Editing a nanobody against DegU

The target is the bacterial transcriptional regulator DegU: MRVVIAEDQVLLREGLARLFVDGGHEVVAAVGDADHLLATVGGHRPDLVVVDIRMPPSFTDEGARAAREIKQVHPEVGVLVLSQHIETTHAVELVTLGGFGYLLKDRVLDVGEFLGAAQRVAAGGSALDPQVVAQLVSPAGGQGPLAELSEREREVLKLMAEGLTNTGIAKRLYLSERTVEAHVRHVLMKLRLPEGEDGHRRVLAVLAHLRETPVQ

The starting binder is a 125-residue nanobody: EVQLLESGGGEVQPGGSLRLSCAASGFTISSSTMSWYRQAPGKQREWVSTITPTGTTGYAESVKGRFTISRDNAKNTLYLQMSSLRAEDTAVYYCAKISVTYYGIFGGRDKYIYWGQGTLVTVKP

Here is the predicted structure of the unmutated complex.
Amino acid sequence: MRVVIAEDQVLLREGLARLFVDGGHEVVAAVGDADHLLATVGGHRPDLVVVDIRMPPSFTDEGARAAREIKQVHPEVGVLVLSQHIETTHAVELVTLGGFGYLLKDRVLDVGEFLGAAQRVAAGGSALDPQVVAQLVSPAGGQGPLAELSEREREVLKLMAEGLTNTGIAKRLYLSERTVEAHVRHVLMKLRLPEGEDGHRRVLAVLAHLRETPVQ
Amino acid sequence: EVQLLESGGGEVQPGGSLRLSCAASGFTISSSTMSWYRQAPGKQREWVSTITPTGTTGYAESVKGRFTISRDNAKNTLYLQMSSLRAEDTAVYYCAKISVTYYGIFGGRDKYIYWGQGTLVTVKP
């Protein structure tokens, strides 16, 4: 895949570039700030942008703002945000855009998992750091797994269990695909399932259980 | 049935201005991500500008400050206002509709770009 990297720290930027190249990918640009990132993405048309949440000029949340702008202007491009610390406000906002990942920088230490997450995001999937997911589903909820689902969310989960795509669900329920994607995200959040390898397995187990439920 | 028809190309002197138009049919332009691309002779097609349904715009670095993308929703028409034109702006300009579908958190995406036929802009040396 073709990758653009936006990271202000030179050693990390070069290390990320090395990880992708060694993984058989092409780094088409590597930049140190957010100011021209949108134009760089437009000019190179990458499969994935990896962006640090805190970059010049202010070192506040330029990367998160840039990630949102990239998804709006170049909706076909996957965006993977790296963060030093958990900032759940940004994670929730960006998840709703699709083709998005939010990982803590420590995840880079597991090269196989990091590249796997990057490839999923580039293909239009999602990746949330397990620590981010854990904070999002913190103990404020805790009833049974289906108790918090709305009527519409239960309908969406049932159709997921029947194997329908989001396009098929949208047609069946007379909804936009964007609305269906929002419902899917809410269902997964309410089921308190972490993103990543273990989260995927738990989602599949829930869906398999629901497909074997009652109508005999 | 998505159709895009560009017009407004022609010859212009350096420093001159042109406005390109793209008449869209088969969909509503205001609910779509719309872009301009260009292709100079012997070069790859390159991104110029994008406008989103919410009105957010983006520009390639080479045209920023000189080109303005806009739309007229009543006419279902996309525009590119080009000013301070240079010889390197000579190209065939294409209107594009970007269509992207995401299949949830675990799914992939489908993407498709609908292209117009193009309109030639020539900036004399």
């Amino acid at each position: 895949m073709r990758v653009v990297i936006a990271e202000d720290q030179v050693l990390l930027r070069e290390g990320l570039a090395r990880l992708f190249v060694d993984g058989g990918h092409e780094v088409v640009a590597a930049v140190g700030d957010a100011d021209h990132l949108l134009a760089t993405v437009g000019g190179h048309r990458p499969d994935l942008v990896v962006v640090d949440i805190r970059m010049p000029p202010s070192f506040t949340d330029e990367g998160a703002r840039a990630a949102r702008e990239i998804k709006q202007v170049h909706p076909e491009v996957g965006v993977l945000v790296l963060s030093q610390h958990i900032e759940t406000t940004h994670a929730v906002e960006l998840v709703t855009l699709g083709g998005f990942g939010y990982l803590l920088k420590d995840r880079v230490l597991d090269v196989g998992e990091f590249l796997g997450a990057a490839q999923r995001v580039a293909a239009g999937g999602s990746a949330l750091d397990p620590q981010v997911v854990a904070q999002l589903v913190s103990p404020a909820g805790g009833q049974g797994p289906l108790a918090e689902l709305s009527e519409r969310e239960r309908e969406v989960l049932k159709l997921m269990a029947e194997g329908l795509t989001n396009t098929g669900i949208a047609k069946r329920l007379y909804l936009s695909e964007r609305t269906v994607e929002a419902h899917v995200r809410h269902v997964l959040m309410k089921l308190r399932l972490p993103e990543g390898e273990d989260g995927h397995r738990r989602v599949l187990a829930v869906l398999a259980h629901l497909r074997e439920t009652p109508v005999q | 049935e998505v159709q895009l028809l560009e017009s407004g190309g022609g010859e212009v002197q350096p420093g001159g201005s042109l406005r390109l138009s793209c008449a869209a049919s088969g969909f509503t332009i205001s609910s779509s991500t719309m872009s301009w691309y260009r292709q100079a002779p012997g070069k790859q097609r390159e991104w110029v500008s994008t406008i989103t349904p919410t009105g957010t715009t983006g520009y390639a670095e080479s045209v920023k400050g000189r080109f303005t993308i806009s739309r007229d929703n009543a006419k279902n028409t996309l525009y590119l206002q080009m000013s301070s034109l240079r010889a390197e702006d000579t190209a065939v300009y294409y209107c594009a509709k970007i269509s992207v579908t995401y299949y949830g958190i675990f799914g992939g995406r489908d993407k498709y770009i609908y292209w117009g036929q193009g309109t030639l802009v020539t900036v004399k040396p």

The site has two neighbouring parts. The binder's CDR2 loop and framework rest against target Gln72, Val73 and His74, reaching across to His36 and Gly42. Its CDR3 loop covers target Pro75 and Glu76 and follows the backbone from Ala122 to Ser126. Numbering is sequential along each chain, with no antibody scheme. All structures and binding changes here are computed predictions, not measurements.

Problem: Binder Arg109, in CDR3, hydrogen-bonds to the backbone of target Glu76, Ala122 and Ala123. Will R109K let the binder engage the target more strongly?

Solution: Yes, more strongly, by prediction, and this variant becomes the baseline. Lysine keeps the bonds to target Glu76 and Ala122 and rests against Ala123 and Gly124, though the bond to Ala123 goes. Its compact charged tip may suit these backbone oxygens better.

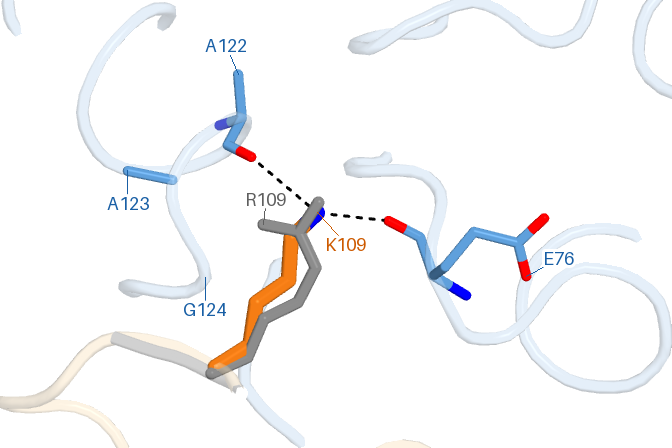
R109K beside target Glu76, Ala122, Ala123 and Gly124, with the old side chain gray, the new one orange and the target blue. The close-ups each come from a single predicted structure, whose polar contacts are dashed; some don't hold up in repeat predictions, and the text doesn't count them.

Problem: Binder Thr33, in CDR1, only grazes target Gln72, Val73 and Pro75. What happens to binding with T33F?

Solution: Predicted binding decreases sharply, and the edit is dropped. No reliable pose emerges, but a phenyl ring is plausibly too large for the gap that threonine occupies.

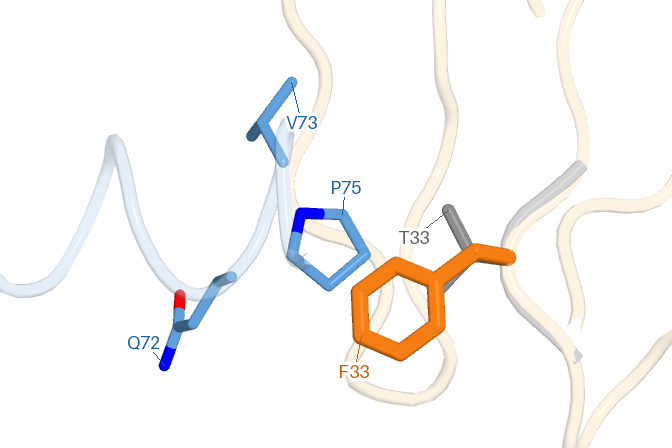
T33F overlaid on the baseline pose, near target Gln72, Val73 and Pro75.

Problem: Binder Thr50, in CDR2, leans on target Val73. Binder Tyr102, in CDR3, hydrogen-bonds to target Lys71 and the Pro75 backbone while lying over Gly98, Gly99 and Gly124. Would T50H with Y102H tighten or loosen the grip?

Solution: Loosen it greatly, the model predicts, so the baseline stands. The variant cannot be placed with confidence. Histidine might crowd position 50 or fall short of tyrosine's partners, and either edit could be responsible.

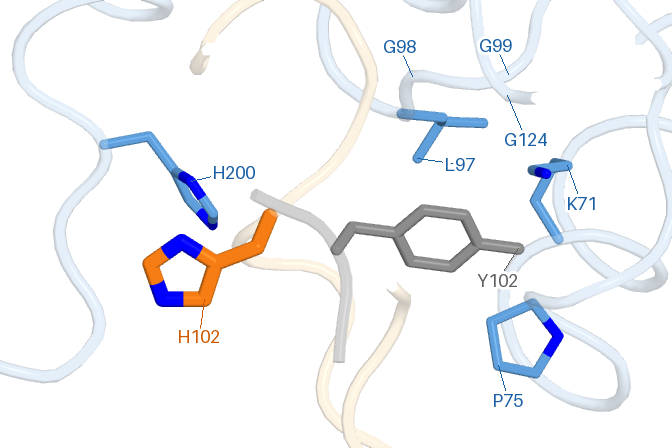
Y102H with target Lys71, Pro75, Gly98, Gly99 and Gly124.

Problem: Binder Gly108, in CDR3, brushes target Ala123 and Gly124. Would G108K help or hurt the interaction?

Solution: It is predicted to hurt, so glycine stays. Lysine only skims target Ala123, and the loop may lose useful backbone freedom while getting little in return.

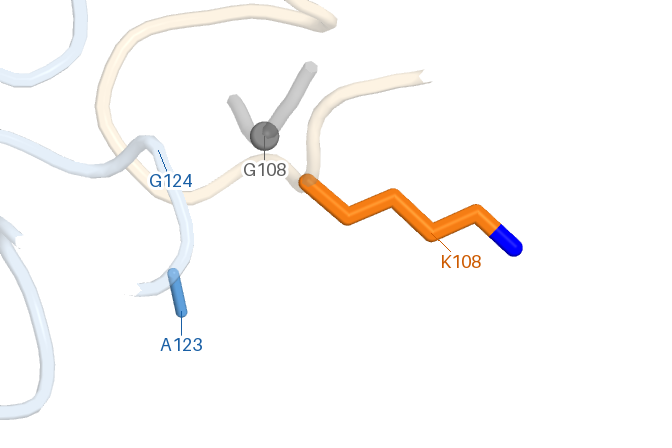
G108K beside target Ala123 and Gly124.

Problem: Binder Thr33 lightly touches target Gln72, Val73 and Pro75, and binder Gly108 sits by target Ala123 and Gly124. The claim is that a variant with T33H and G108L binds about as well as the baseline. True or false?

Solution: False; it is predicted to bind far worse and is set aside. There is no dependable pose to inspect. The edits cannot be separated, but both add bulk where a larger residue has already fared poorly.

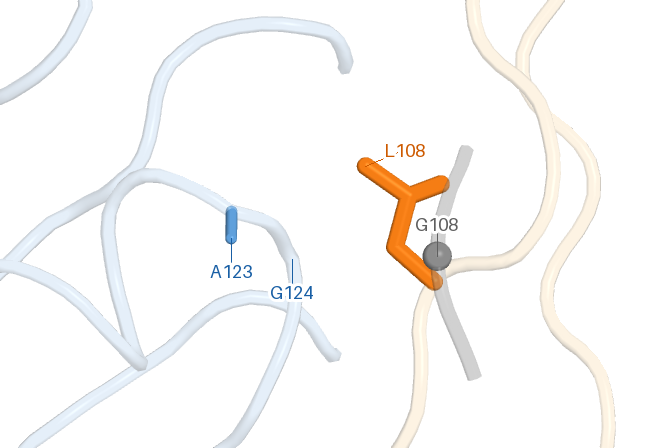
G108L beside target Ala123 and Gly124.

Problem: In CDR3, binder Ile98 grazes target Pro75 and Glu76, while binder Tyr102 bonds to target Lys71 and Pro75. Is I98L with Y102D likely to make the binder stickier?

Solution: No, it is expected to be much less sticky, and neither edit is kept. The model finds no convincing arrangement. Aspartate could in principle attract target Lys71, but it lacks tyrosine's reach and flat ring. That is a plausible cause, though I98L may contribute.

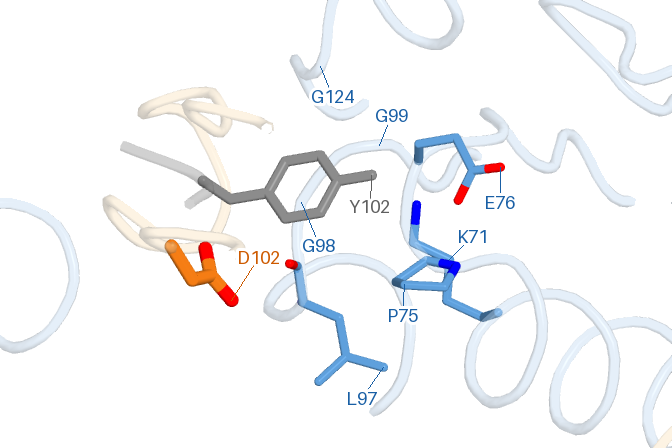
Y102D overlaid on the baseline pose, near target Lys71, Pro75, Gly98 and Gly99.

Problem: Binder Thr52, in CDR2, sits against target Gln72 and Val73. Will T52I let the binder engage more strongly?

Solution: No, far less strongly in the prediction, so the edit is discarded. The pose is uncertain. Isoleucine replaces a hydroxyl with extra hydrocarbon, which probably fits badly in a close, partly polar spot.

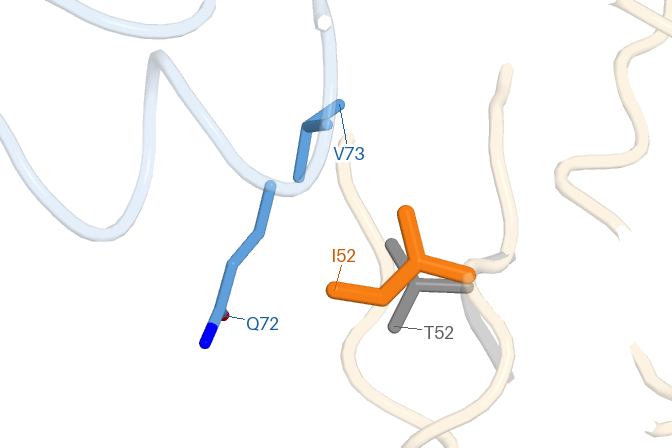
T52I overlaid on the baseline pose, near target Gln72 and Val73.

Problem: Binder Tyr112, in CDR3, has no lasting contact with the target. What happens to binding with Y112E?

Solution: Predicted binding stays put, as does the baseline. Glutamate finds no regular partner either, which may be why such a different side chain matters so little.

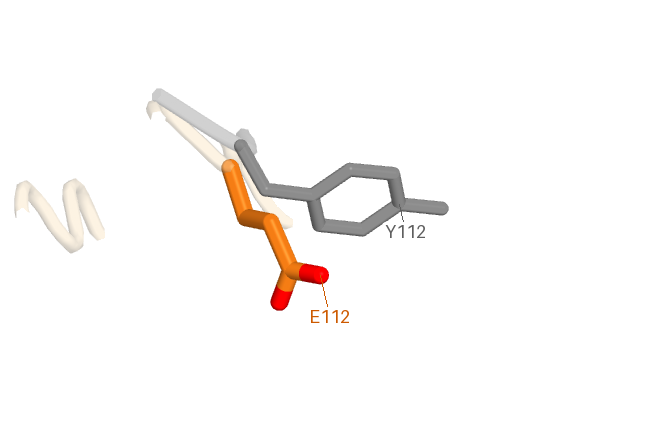
Y112E, with no target residue close enough to draw.

Problem: Binder Thr50 rests on target Val73. Would T50N tighten or loosen the grip?

Solution: The modelled grip loosens a great deal, and threonine stays. Asparagine still touches target Val73 and adds hydrogen bonds to its backbone and to His74. Elsewhere, binder Lys109 gains a backbone bond to target Ala123, while binder Glu61 loses its bond to target His36. These contacts do not explain so large a drop. Threonine's small, branched shape may matter more here than extra hydrogen bonds.

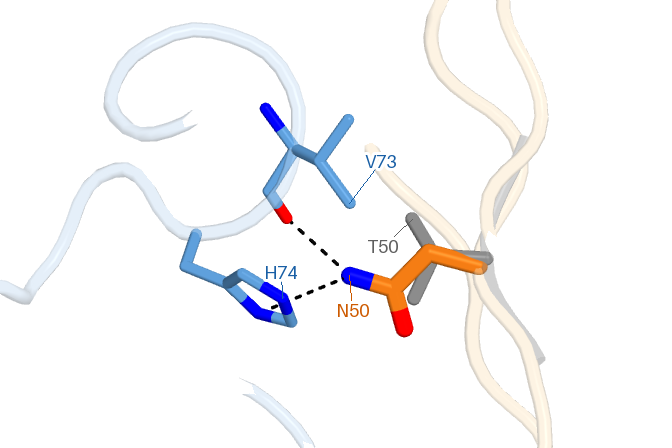
T50N beside target Val73 and His74.

Problem: In the baseline, binder Phe106 in CDR3 lies against target Met160, Gly163, Leu164 and Thr165. Would F106Y help or hurt?

Solution: Neither, really, in the prediction, and the edit is not adopted. Tyrosine instead makes glancing contact with target Arg120 and Gly125, suggesting that the earlier packing contributes little.

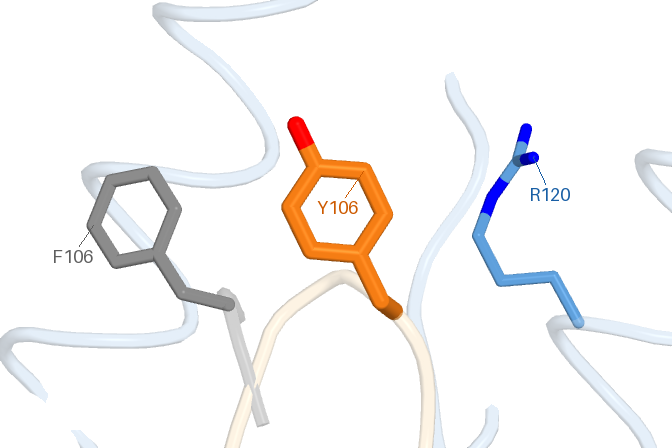
F106Y near target Arg120, with the old binder overlaid on the new pose.

Problem: In CDR2, binder Thr52 contacts target Gln72 and Val73, and binder Thr54 just reaches target Gln72. The claim is that a variant with T52S and D in place of Thr54, written T54D, binds about as well as the baseline. True or false?

Solution: False; it is predicted to bind far better and becomes the baseline. Binder Ser52 hydrogen-bonds to target Gln72, and binder Asp54 forms a salt bridge with target Arg68. Binder Thr33, Trp47 and Thr56 also settle against target Pro75, Val73 and Gln72, respectively. The smaller serine may let the loop sit closer while aspartate complements the helix's charge, but neither edit is tested alone.

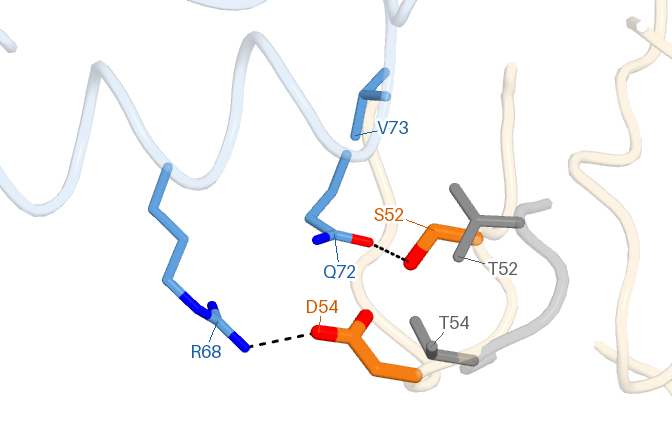
T52S and T54D with target Arg68, Gln72 and Val73.

Problem: Binder Tyr59, in CDR2, grazes target Ala39. Binder Ile105, in CDR3, pairs backbones with target Ser126 and touches Leu204. Is Y59F with I105V likely to make the binder stickier?

Solution: No, predicted stickiness is about unchanged, and the baseline holds. Phenylalanine still grazes target Ala39, and valine loses Leu204 but keeps the backbone bond, which needs no particular side chain. Binder Asp54 loses its salt bridge, while binder Lys111 moves away from the like charge of target Arg45, so the effects may offset each other.

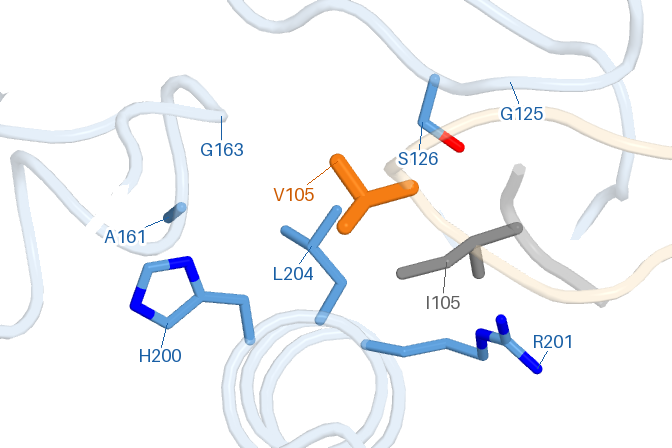
I105V with target Gly125, Ser126 and Leu204.

Problem: In the current baseline, binder Phe106 only skims target Arg120 and Gly125. Will F106L let the binder engage more strongly?

Solution: No, about as strongly, by prediction, so phenylalanine remains. Leucine rests on target Gly163. The bridge from binder Asp54 to target Arg68 again disappears without clear cost, hinting that it is dispensable.

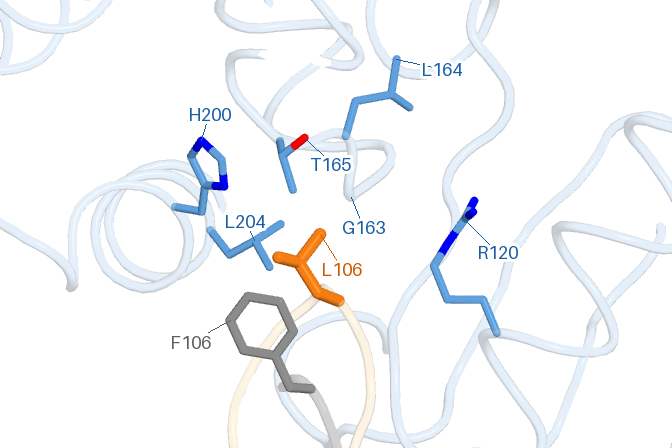
F106L with target Arg120, Gly163, Leu164 and Thr165.

Problem: Binder Phe106 still lies at the edge of target Arg120 and Gly125. What happens to binding with the polar edit F106N?

Solution: Computed binding stays about level, and the edit is not carried forward. Asparagine brushes target Arg120, and binder Glu61 loses its packing against target His36. With aromatic, aliphatic and polar residues faring alike, position 106 appears peripheral.

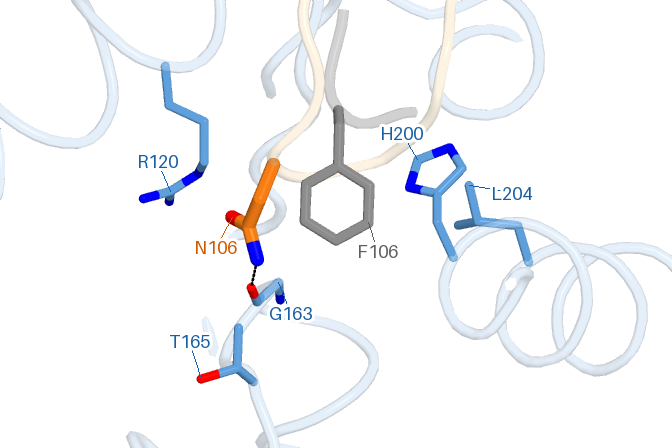
F106N with target Arg120, Gly163 and Thr165.

Problem: Binder Asp54 pairs with target Arg68 and touches Gln72, while binder Ile105 contacts target Ser126 and Leu204. Would D54S with I105L tighten or loosen the grip?

Solution: Likely neither, the model says, and the baseline is retained. The salt bridge goes, leucine gives up the backbone bond to target Ser126, and binder Trp47 leaves target Val73. However, binder Ser54 and Thr56 both hydrogen-bond to target Gln72, which may compensate.

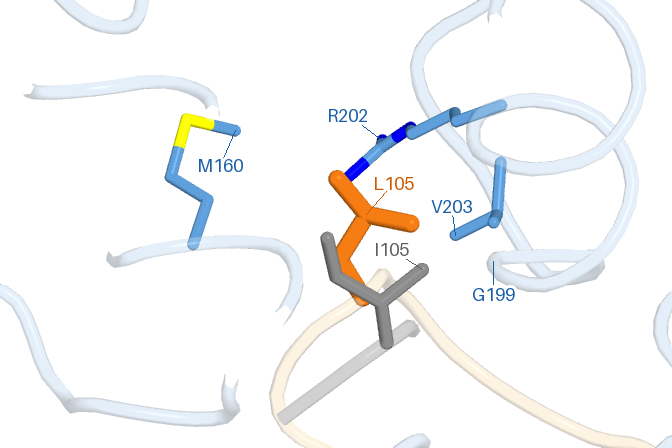
I105L near target Met160, Gly199, Arg202 and Val203, with the old binder overlaid on the new pose.

Problem: Binder Ser52 hydrogen-bonds to target Gln72, and binder Tyr102 to target Lys71 and Pro75. Would S52T with Y102W help or hurt?

Solution: The pair is predicted to hurt badly and is dropped. No trustworthy pose results. Tryptophan is bulkier than tyrosine and lacks its hydroxyl, while threonine restores a methyl group that may crowd CDR2. Either or both could be the cause.

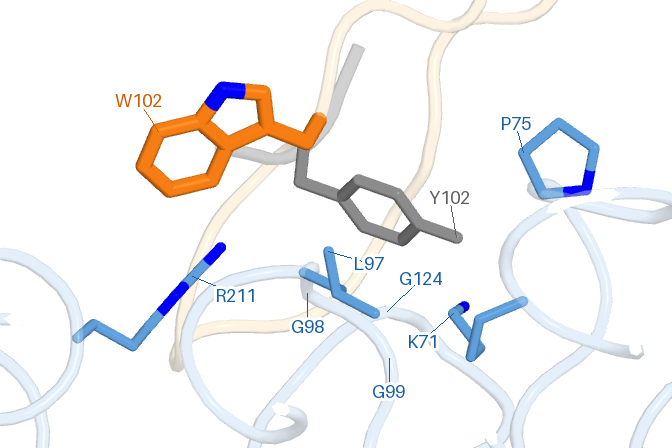
Y102W overlaid on the baseline pose, near target Lys71, Pro75, Gly98 and Gly99.

The best design carries T52S, T54D and R109K: EVQLLESGGGEVQPGGSLRLSCAASGFTISSSTMSWYRQAPGKQREWVSTISPDGTTGYAESVKGRFTISRDNAKNTLYLQMSSLRAEDTAVYYCAKISVTYYGIFGGKDKYIYWGQGTLVTVKP

It is predicted to bind far better than the starting nanobody, with moderate confidence in the modelled interface.

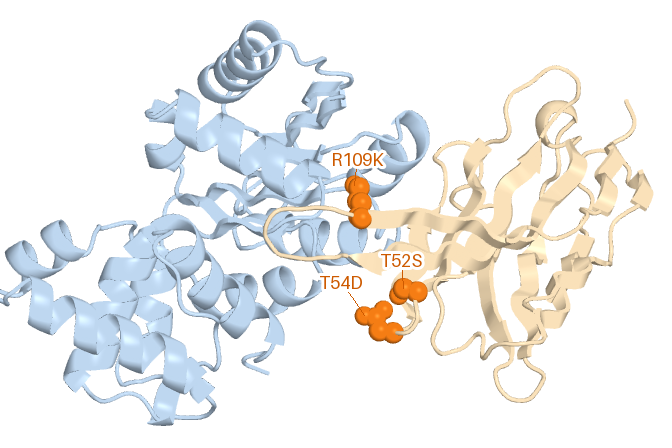
The final complex, with the target pale blue, the binder pale orange and the T52S, T54D and R109K side chains as orange spheres.

Against the DegU helix bearing Arg68, Gln72 and Val73, the predictions favor small binder residues: threonine at 50, serine at 52 and a short polar side chain at 54, where the salt bridge seems optional. The binder's framework Trp47 and Glu61 extend this contact toward target His74 and His36.

In CDR3, they favor keeping Tyr102, whose ring covers target glycines and which bonds to target Lys71 and Pro75, although its replacements all come paired with other edits. They also favor binder Gly108 and Lys109, which bond to the target's exposed backbone. Binder positions 59, 105, 106 and 112 tolerate the edits tried without clear gain. The changes to avoid are added bulk at 33, 52 or 108, replacing Tyr102, and trading Thr50 for a larger polar residue, even one that offers more hydrogen bonds.